Target, a WGR domain-containing protein from Chromatiaceae: MYSWIQTEKSLYYQAHLIKDLFGDWTLVSSWGSIDARRGRVRTTGVSSYEAGLERIKAIDRRRRQHGYQCVQGLSTSPTGEKRR

Starting antibody Fv, heavy and light variable domains: VH: QVQLQQPGAELVKPGASVKLSCKASGYTFTDYFYHWVKQRPGRGLEWIGRINPSDGDTKYNEKFKSKATLTVDKPSSTAYMQLSSLTSEDSAVYYCARFDTSEYPSFDYWGQGTTLTVSS VL: QAVVTQESALTTSPGETVTLTCRSSTGNRFLLLAANWVQEKPDHLFTGLIGGASNRIPGVPARFSGSLIGDKAALTITGAQTEDEAIYFCALLYRLYWVFGGGTKLTVL

Structure prediction before any mutation:
């Protein structure tokens, strides 16, 4: 499970990779307000686990451009340090 | 080294206003948000609001919206909170805290607090 | 309005593992994603420990860890030290502003 939060707008974004009954990889994304009872959900087939991870890296870049920070699932680097 | 310097104490009369300061040093002032927190004995911590120094944008706890005004002075790397129409209920320790949003959201560095005493 | 609930007091001994918890009165787990933990020592010495639920702030001792367990944020001190005697506050993001818990007084005997 990968989770991002945008604290200025109180928004979340979540993604995870699951393997379906046929052995195919699916990326499940969900998003919304942290205060709402419901968010939106999208499922997208991906060609492999590695392709799914590349999609998650792209999500991370896009979410960071919109003021989100990853709080679960992605290590920021071997340093793991918050300061940049 | 990162520091947030606040005056130790302020003594003011009821009905007056006070402007509390928070001087930042050891880093780029405009890279972080500044939050203000009130502490009274036995009452824990109350979040007052925050300011983004880069554009002056503010957010307030509704409880403090008519009491507090947050500003910054970029040249001096100083955040300010003005408290108006002071009463004994405003006697407290007031902290500024630096808030980082670059990696993950955190209150990382805090000032030592200003003890405000509102006394006739 | 959301209330953030913490244990009022906990007692531990040097070398023991202790876990402090924090939850919202609404039970909404998404409020925990931004959870912060802050330590208060005498006199008014505040230090950030954890931000974004489980991410240790640089310079914080490795014995401090944050986690999400069910509807709670948790701060675990693995191998408590006498200098860890302090008040620990959690903060949750609610409706664009922060709500602090009442604080947990940790005693290390």
């Amino acid at each position: 499970m990968y989770s991002w939060i945008q604290t200025e707008k109180s928004l979340y974004y979540q993604a995870h990779l699951i393997k379906d009954l046929f052995g195919d990889w699916t990326l499940v994304s969900s998003w919304g307000s942290i205060d709402a009872r419901r968010g939106r959900v999208r499922t997208t087939g991906v060609s492999s686990y590695e392709a799914g991870l590349e999609r998650i890296k792209a999500i991370d870049r896009r979410r960071r451009q919109h003021g989100y920070q990853c709080v679960q699932g992605l290590s920021t680097s071997p340093t793991g340090e918050k300061r940049r | 080294q990162v520091q947030l310097q606040q005056p130790g104490a302020e003594l003011v009369k009821p009905g007056a206003s006070v402007k509390l300061s928070c001087k930042a040093s050891g880093y780029t002032f405009t890279d972080y948000f500044y939050h203000w927190v009130k502490q009274r004995p036995g009452r824990g911590l109350e979040w007052i609001g925050r300011i983004n120094p880069s554009d002056g944008d503010t957010k307030y706890n509704e409880k403090f919206k008519s009491k507090a005004t947050l500003t910054v002075d970029k040249p001096s790397s100083t955040a300010y909170m003005q408290l108006s129409s002071l009463t004994s209920e405003d006697s407290a320790v007031y902290y500024c805290a630096r808030f980082d949003t670059s990696e993950y959201p955190s209150f990382d560095y805090w000032g030592q607090g200003t003890t405000l005493t509102v006394s006739s | 309005q959301a209330v953030v609930t913490q244990e009022s007091a906990l007692t531990t001994s040097p070398g023991e593992t202790v876990t402090l918890t924090c939850r919202s009165s609404t039970g909404n787990r998404f409020l925990l994603l931004a959870a912060n933990w802050v330590q208060e020592k005498p006199d008014h010495l505040f230090t950030g420990l954890i931000g974004g639920a489980s991410n240790r702030i640089p310079g914080v001792p490795a014995r401090f860890s944050g986690s999400l367990i069910g509807d709670k944020a948790a701060l675990t001190i693995t191998g408590a030290q006498t200098e860890d005697e302090a008040i620990y506050f959690c903060a949750l993001l609610y409706r664009l502003y922060w709500v602090f818990g009442g604080g947990t007084k940790l005693t290390v005997l």

The site comprised target strand residues, including I5, S10, Y12, Q69 and V71, and loop residues, including T7, E8, I34 and D35. In the starting design, heavy CDRs H1 and H2 met target E8, while H3 lay along target I5, T7, Q69 and V71 and reached the C-terminal tail. Light CDRs L1 and L3 converged on target I34. Residues were numbered sequentially along each chain, and those labelled heavy or light belong to the antibody. All structures and binding effects described here were predicted computationally, and none was measured. Each step was compared with the baseline, the best design up to that point.

In step 1, with heavy S106->A in place, predicted binding stayed level. Neither serine nor alanine made a steady target contact from this H3 position, suggesting that the hydroxyl was dispensable. Light S54 gained a hydrogen bond to the backbone of target V71 without evident benefit, and the starting design remained the baseline.

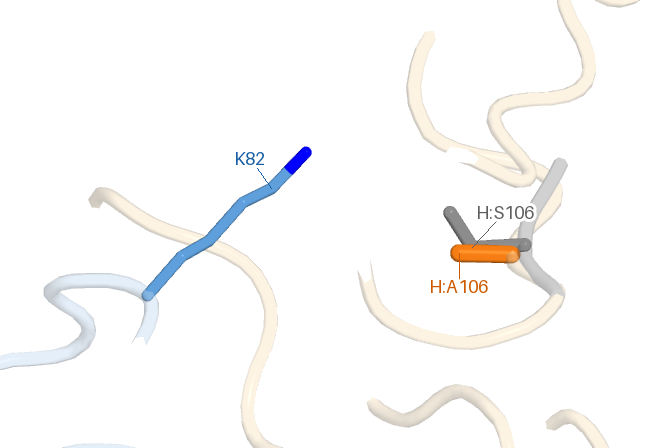
Heavy S106->A is shown with target K82, with the old side chain in gray, the new one in orange and the target in blue. The close-ups each come from a single predicted structure, whose polar contacts are dashed; the discussion ignores those that don't recur across predictions.

In step 2, the design carrying heavy F33->L, light L93->F and light R95->E was predicted to fall far short of the baseline. No reliable bound arrangement emerged. Heavy F33 had rested against target E8, light L93 against target T7, S10 and I34, and light R95 against target D35. A glutamate beside that aspartate could have been repelled, but the three substitutions could not be assessed separately, and none was kept.

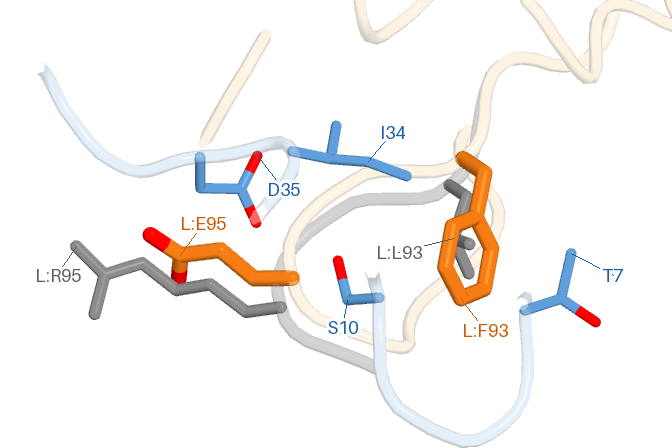
Light L93->F and light R95->E are shown with target T7, S10, I34 and D35.

In step 3, light A34->N greatly weakened predicted binding. The L1 alanine had only grazed target I5 and T7, yet the variant could not be placed on the target with confidence. A larger, polar amide may have crowded the interface or disturbed the loop from within. Alanine was retained.

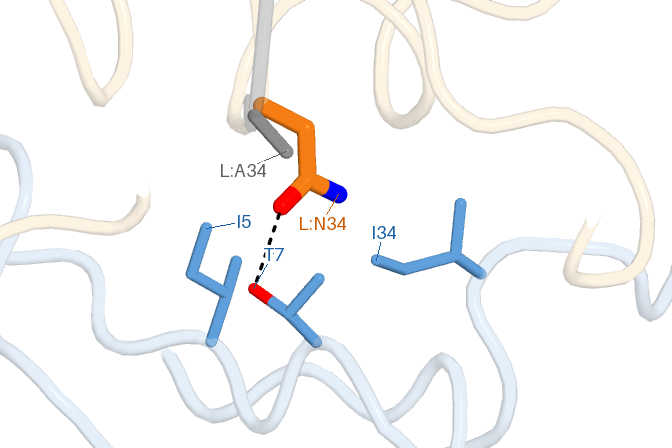
Light A34->N is shown with target I5, T7 and I34.

In step 4, with heavy F99->G, light G52->S and light L93->W in place, computed binding fell sharply. The modelled complex was too uncertain to interpret. Heavy F99 and light G52 had been in marginal contact with target T7 and V71, respectively. As in step 2, an aromatic ring replaced light L93 and may have fitted poorly between target T7 and I34, although the accompanying substitutions could equally have been responsible. The set was discarded.

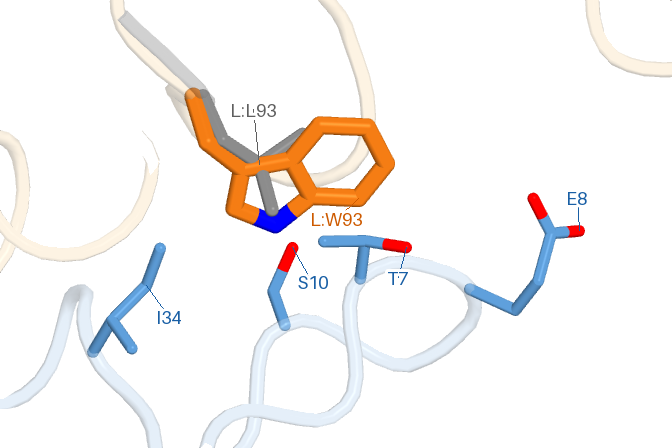
Light L93->W is shown on the earlier design's pose with target T7, E8, S10 and I34.

In step 5, the design carrying light L96->S was predicted to track the baseline closely. The L3 leucine had packed against target K9. Serine instead formed hydrogen bonds with the backbone of target E8 and with target S10, while light L93 lost its contact with target S10. The polar gains apparently only offset the lost packing, and the baseline was unchanged.

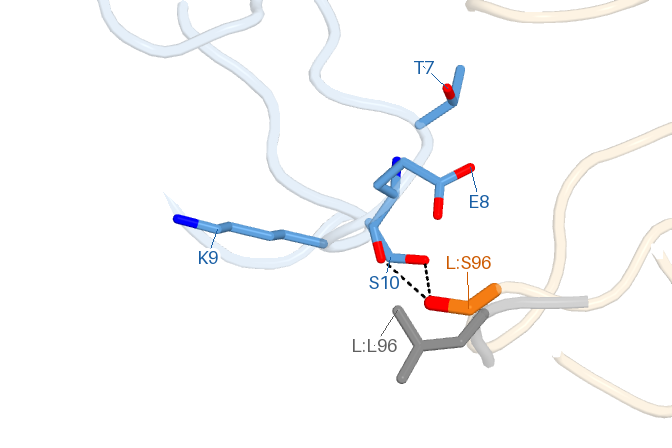
Light L96->S is shown with target T7, E8, K9 and S10.

In step 6, heavy D100->Y reduced predicted binding. Neither residue engaged the target steadily, and the only change was a new hydrogen bond from light S54 to the backbone of target V71. The contacts therefore did not explain the decline, although a bulky ring may have been awkward within H3. Aspartate was retained.

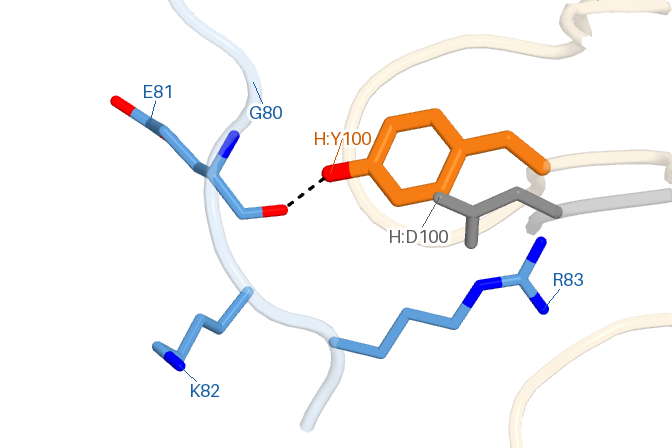
Heavy D100->Y is shown with target G80, E81, K82 and R83.

In step 7, with heavy S102->K in place, modelled binding held steady. The backbone of this H3 serine had hydrogen-bonded to target R64, whereas lysine merely brushed target R64 and Q69. Heavy P105 also lost its packing on target I5. Neither contact seemed essential in this setting, but the substitution offered no advantage and was not adopted.

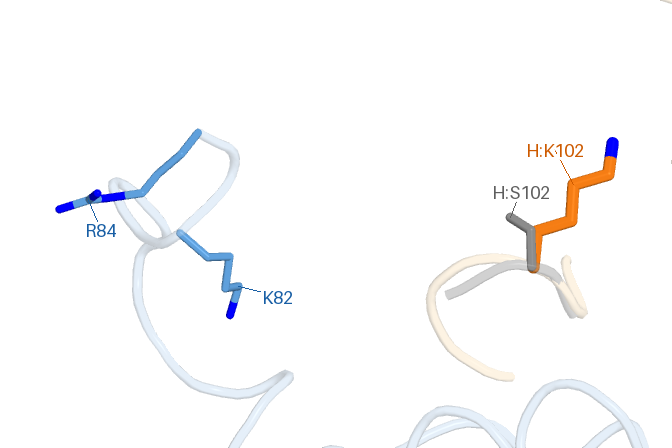
Heavy S102->K is shown with target K82 and R84.

In step 8, the design carrying heavy E103->G was predicted to outbind the baseline. Glutamate had lain against target K82 and R84 in the tail and formed a salt bridge with the latter. Glycine gave up these contacts, but its backbone and that of heavy D100 now hydrogen-bonded to target Q69. Heavy D57 no longer sat near the like-charged target E8, and heavy P105 lost contact with target I5. The freedom of glycine plausibly let H3 settle against the strand, which may have been worth more than a salt bridge to a chain terminus. This design became the baseline.

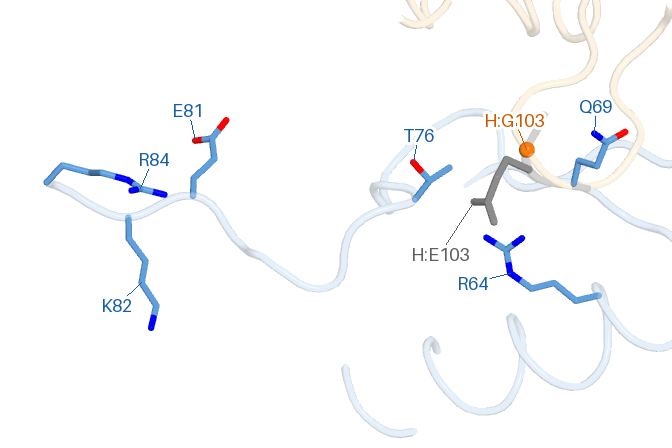
Heavy E103->G is shown with target R64, Q69, K82 and R84.

In step 9, light G52->Y made the antibody a far weaker binder in the prediction. The L2 glycine had lain at the edge of contact with target V71, and no credible complex was obtained with tyrosine. There may have been no room for a ring, or the loop may have needed a conformation accessible to glycine. Either reading was compatible with step 4, which included serine here. Glycine was retained.

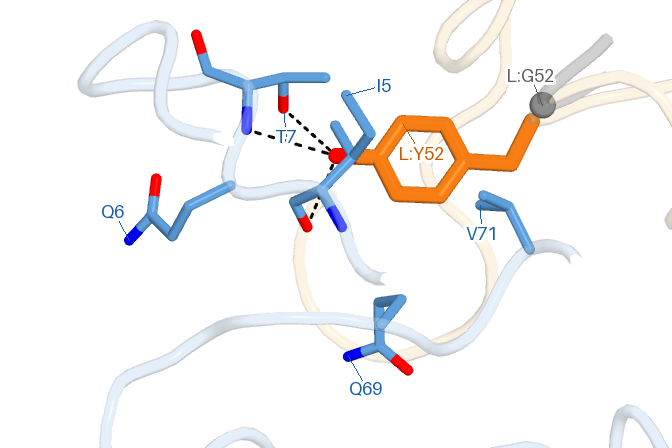
Light G52->Y is shown with target I5, Q6, T7, Q69 and V71.

In step 10, with light F30->P in place, predicted binding fell. Proline still touched target Y12 and I34, as phenylalanine had, but its L1 neighbours shifted. Light N28 lost its hydrogen bond to the backbone of target I34, and light L31 exchanged packing on that residue for a backbone-to-backbone bond. Heavy P105 regained target I5, while heavy D57 again approached target E8. The small, rigid proline probably covered this hydrophobic patch less well, and it was not kept.

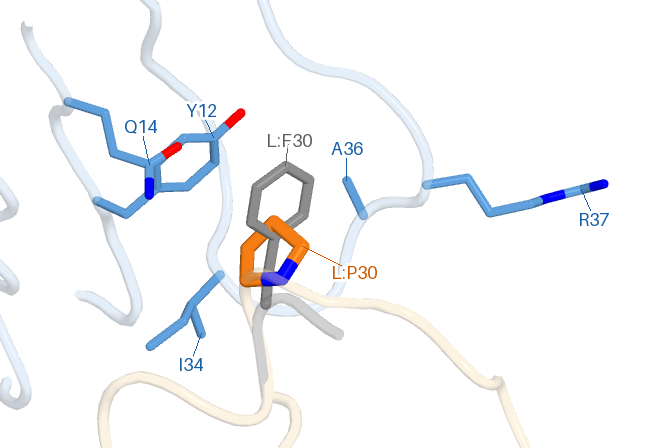
Light F30->P is shown with target Y12, Q14, I34, A36 and R37.

In step 11, the design carrying light L96->M was expected to bind much like the baseline. By then, leucine packed on target K9 and S10 and hydrogen-bonded to the latter through its backbone. Methionine preserved the bond and the target K9 contact, and light L33 gained packing on target I5. The two similarly sized hydrophobic side chains appeared interchangeable, and the baseline stood.

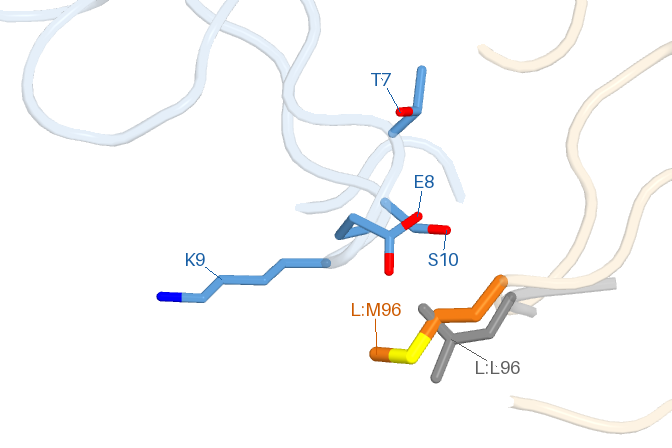
Light L96->M is shown with target T7, E8, K9 and S10.

In step 12, heavy D100->N, light G27->Y and light L93->G together lowered computed binding substantially. No dependable binding mode was found. The heavy D100 backbone had bonded to target Q69, and light G27 had just reached target R37. Removing the light L93 side chain could have left a cavity over target T7 and I34, but its share of the loss was unknown. All three were dropped.

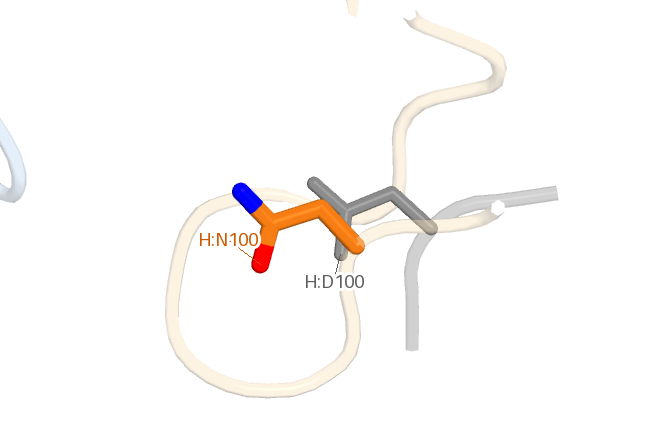
Heavy D100->N is shown, with no target residue close enough to be drawn.

In step 13, with light R95->N in place, predicted binding declined. Asparagine maintained the backbone hydrogen bond to target D35 but did not pack against it as arginine had, and heavy D57 again lay near target E8. The long, positively charged side chain probably suited the neighbouring aspartate better than a short, neutral amide. Arginine was retained.

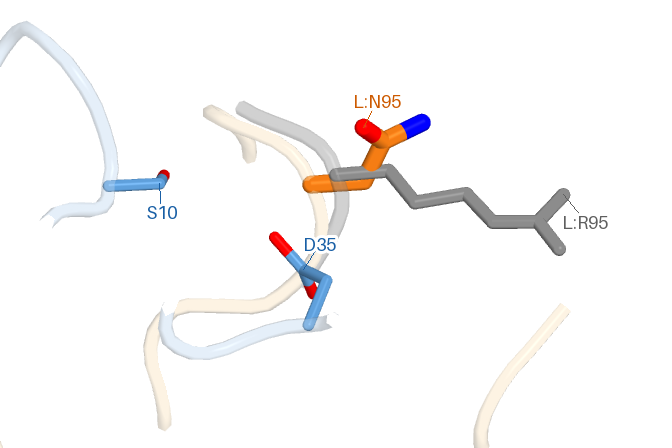
Light R95->N is shown with target S10 and D35.

In step 14, the design carrying light L96->G was predicted to bind better than the baseline. Packing on target K9 and S10 disappeared, the backbone hydrogen bond to target S10 persisted, and light L33 gained contact with target I5. That contact had also appeared with methionine and so did not account for the improvement. Since neither serine nor methionine had helped, the benefit may have come from the backbone freedom peculiar to glycine. This design became the baseline.

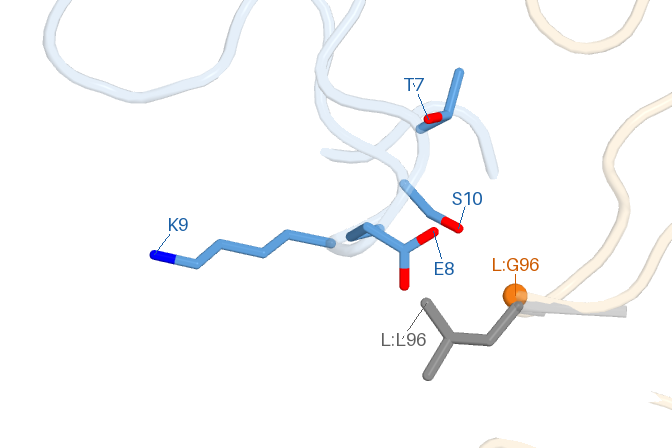
Light L96->G is shown with target T7, E8, K9 and S10.

In step 15, heavy R50->A severely weakened modelled binding. The H2 arginine had formed a salt bridge with target E8, whereas alanine made no steady contact. The baseline's salt bridge from heavy K59 to target E8 vanished too, as did the backbone bonds from heavy D100 and G103 to target Q69, although heavy P105 regained target I5. The charge pair thus appeared to anchor the heavy chain as a whole, and arginine was retained.

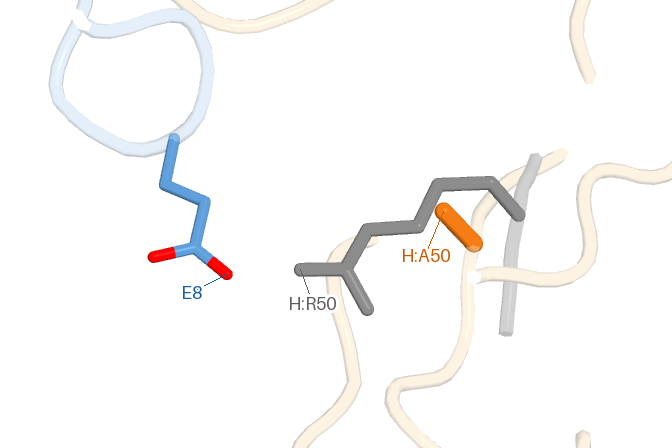
Heavy R50->A is shown with target E8.

In step 16, with heavy G103->L, heavy Y104->W and light L33->A in place, predicted binding dropped steeply. The position of the antibody on the target became uncertain. Heavy G103 had bonded to target Q69, heavy Y104 had skimmed target Q69, C70 and S75, and light L33 had packed on target I5 and Y12. Added bulk in H3 and lost hydrophobic coverage in L1 were both plausible causes. The set was not carried forward.

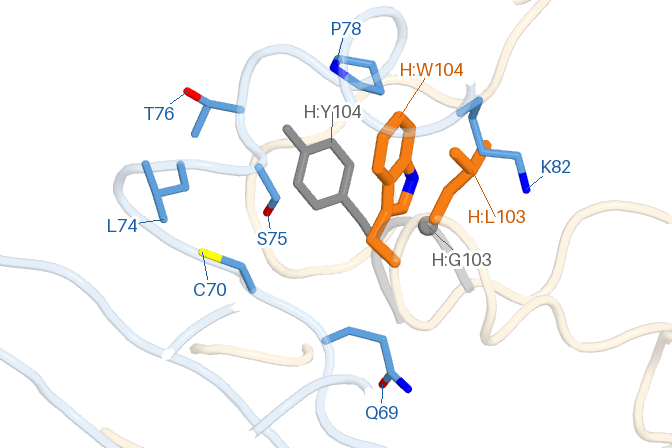
Heavy G103->L and heavy Y104->W are shown with target Q69, C70, L74, S75, T76, P78 and K82.

In step 17, the design carrying heavy D31->S, heavy Y104->K and light Y94->I was predicted to surpass the baseline. Lysine replaced the glancing contacts of tyrosine with a hydrogen bond to the backbone of target C70, and light P58 gained packing on target P78. Heavy position 31 still made no steady contact, and light position 94 remained marginal to target D35. The heavy K59 salt bridge, light R95 packing on target D35 and the light G96 bond to target S10 were lost. A flexible amine reaching a backbone carbonyl was a plausible contributor, but no substitution was tested alone. All three entered the baseline.

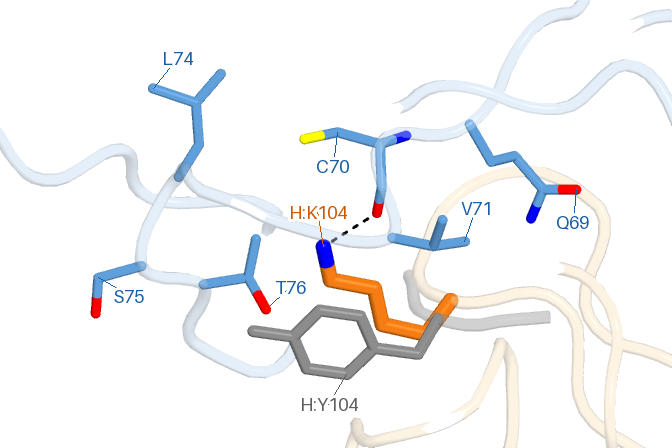
Heavy Y104->K is shown with target Q69, C70, V71, L74, S75 and T76.

In step 18, heavy D100->I left predicted binding essentially unchanged. The backbone bonds from heavy positions 100, 101 and 103 to target Q69 were lost. Heavy P105 replaced heavy F99 against target T7, and light L33 gained packing on target V71. The new packing may have compensated, suggesting that H3 had more than one workable arrangement. The substitution was not adopted.

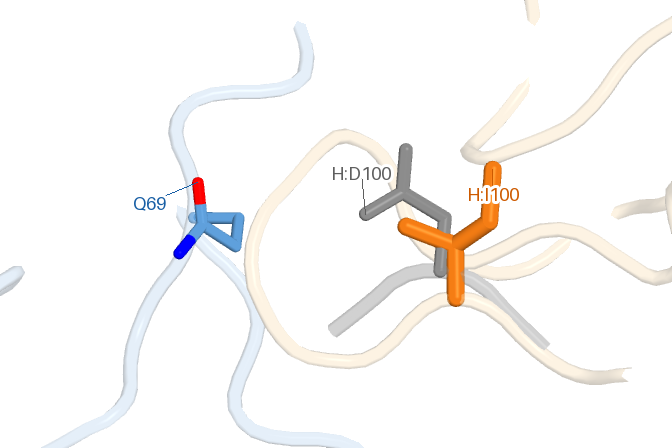
Heavy D100->I is shown with target Q69.

The best design was that of step 17, which combined heavy D31->S, E103->G and Y104->K with light Y94->I and L96->G. Its interface was modelled with confidence, and it was predicted to bind far better than the starting design.

Final sequence: VH: QVQLQQPGAELVKPGASVKLSCKASGYTFTSYFYHWVKQRPGRGLEWIGRINPSDGDTKYNEKFKSKATLTVDKPSSTAYMQLSSLTSEDSAVYYCARFDTSGKPSFDYWGQGTTLTVSS VL: QAVVTQESALTTSPGETVTLTCRSSTGNRFLLLAANWVQEKPDHLFTGLIGGASNRIPGVPARFSGSLIGDKAALTITGAQTEDEAIYFCALLIRGYWVFGGGTKLTVL

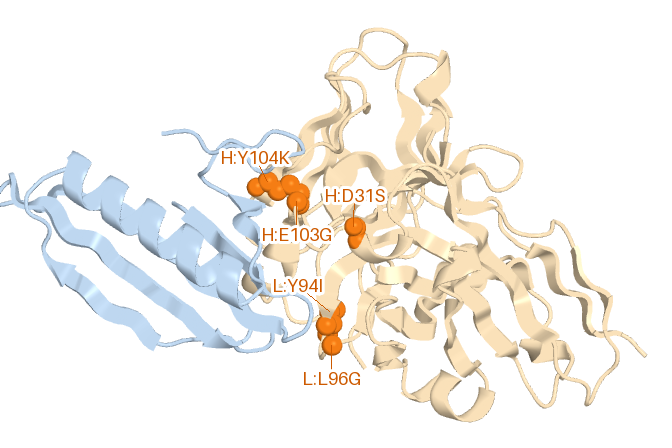
The whole final complex is shown with the target in pale blue, the antibody in pale orange and the side chains that differ from the start as orange spheres.

Overall, the predictions favored a positive anchor for target E8, supplied by heavy R50 with heavy F33 packed alongside. They favored hydrophobic coverage of target I5, T7, Y12 and I34, shared among light F30, L31, L33 and L93 and heavy F99 and P105. Of these, only light F30 was varied alone, and its aromatic ring was preferred to proline. Near target D35, arginine at light 95 was preferred to asparagine, and light N28 bonded to the backbone of the same target loop.

Along target Q69, C70 and V71, the favored design had glycine at heavy 103 and lysine at heavy 104, the latter supported only in combination. The backbone bonds to target Q69 appeared replaceable by packing, and the salt bridge to the target tail was expendable. Beside target K9 and S10, glycine at light 96 was preferred to the side chains tried. The predictions argued against removing the heavy R50 charge, placing tyrosine at heavy 100, or enlarging light A34 and G52, where even slight contact with the target did not mean that there was room to spare.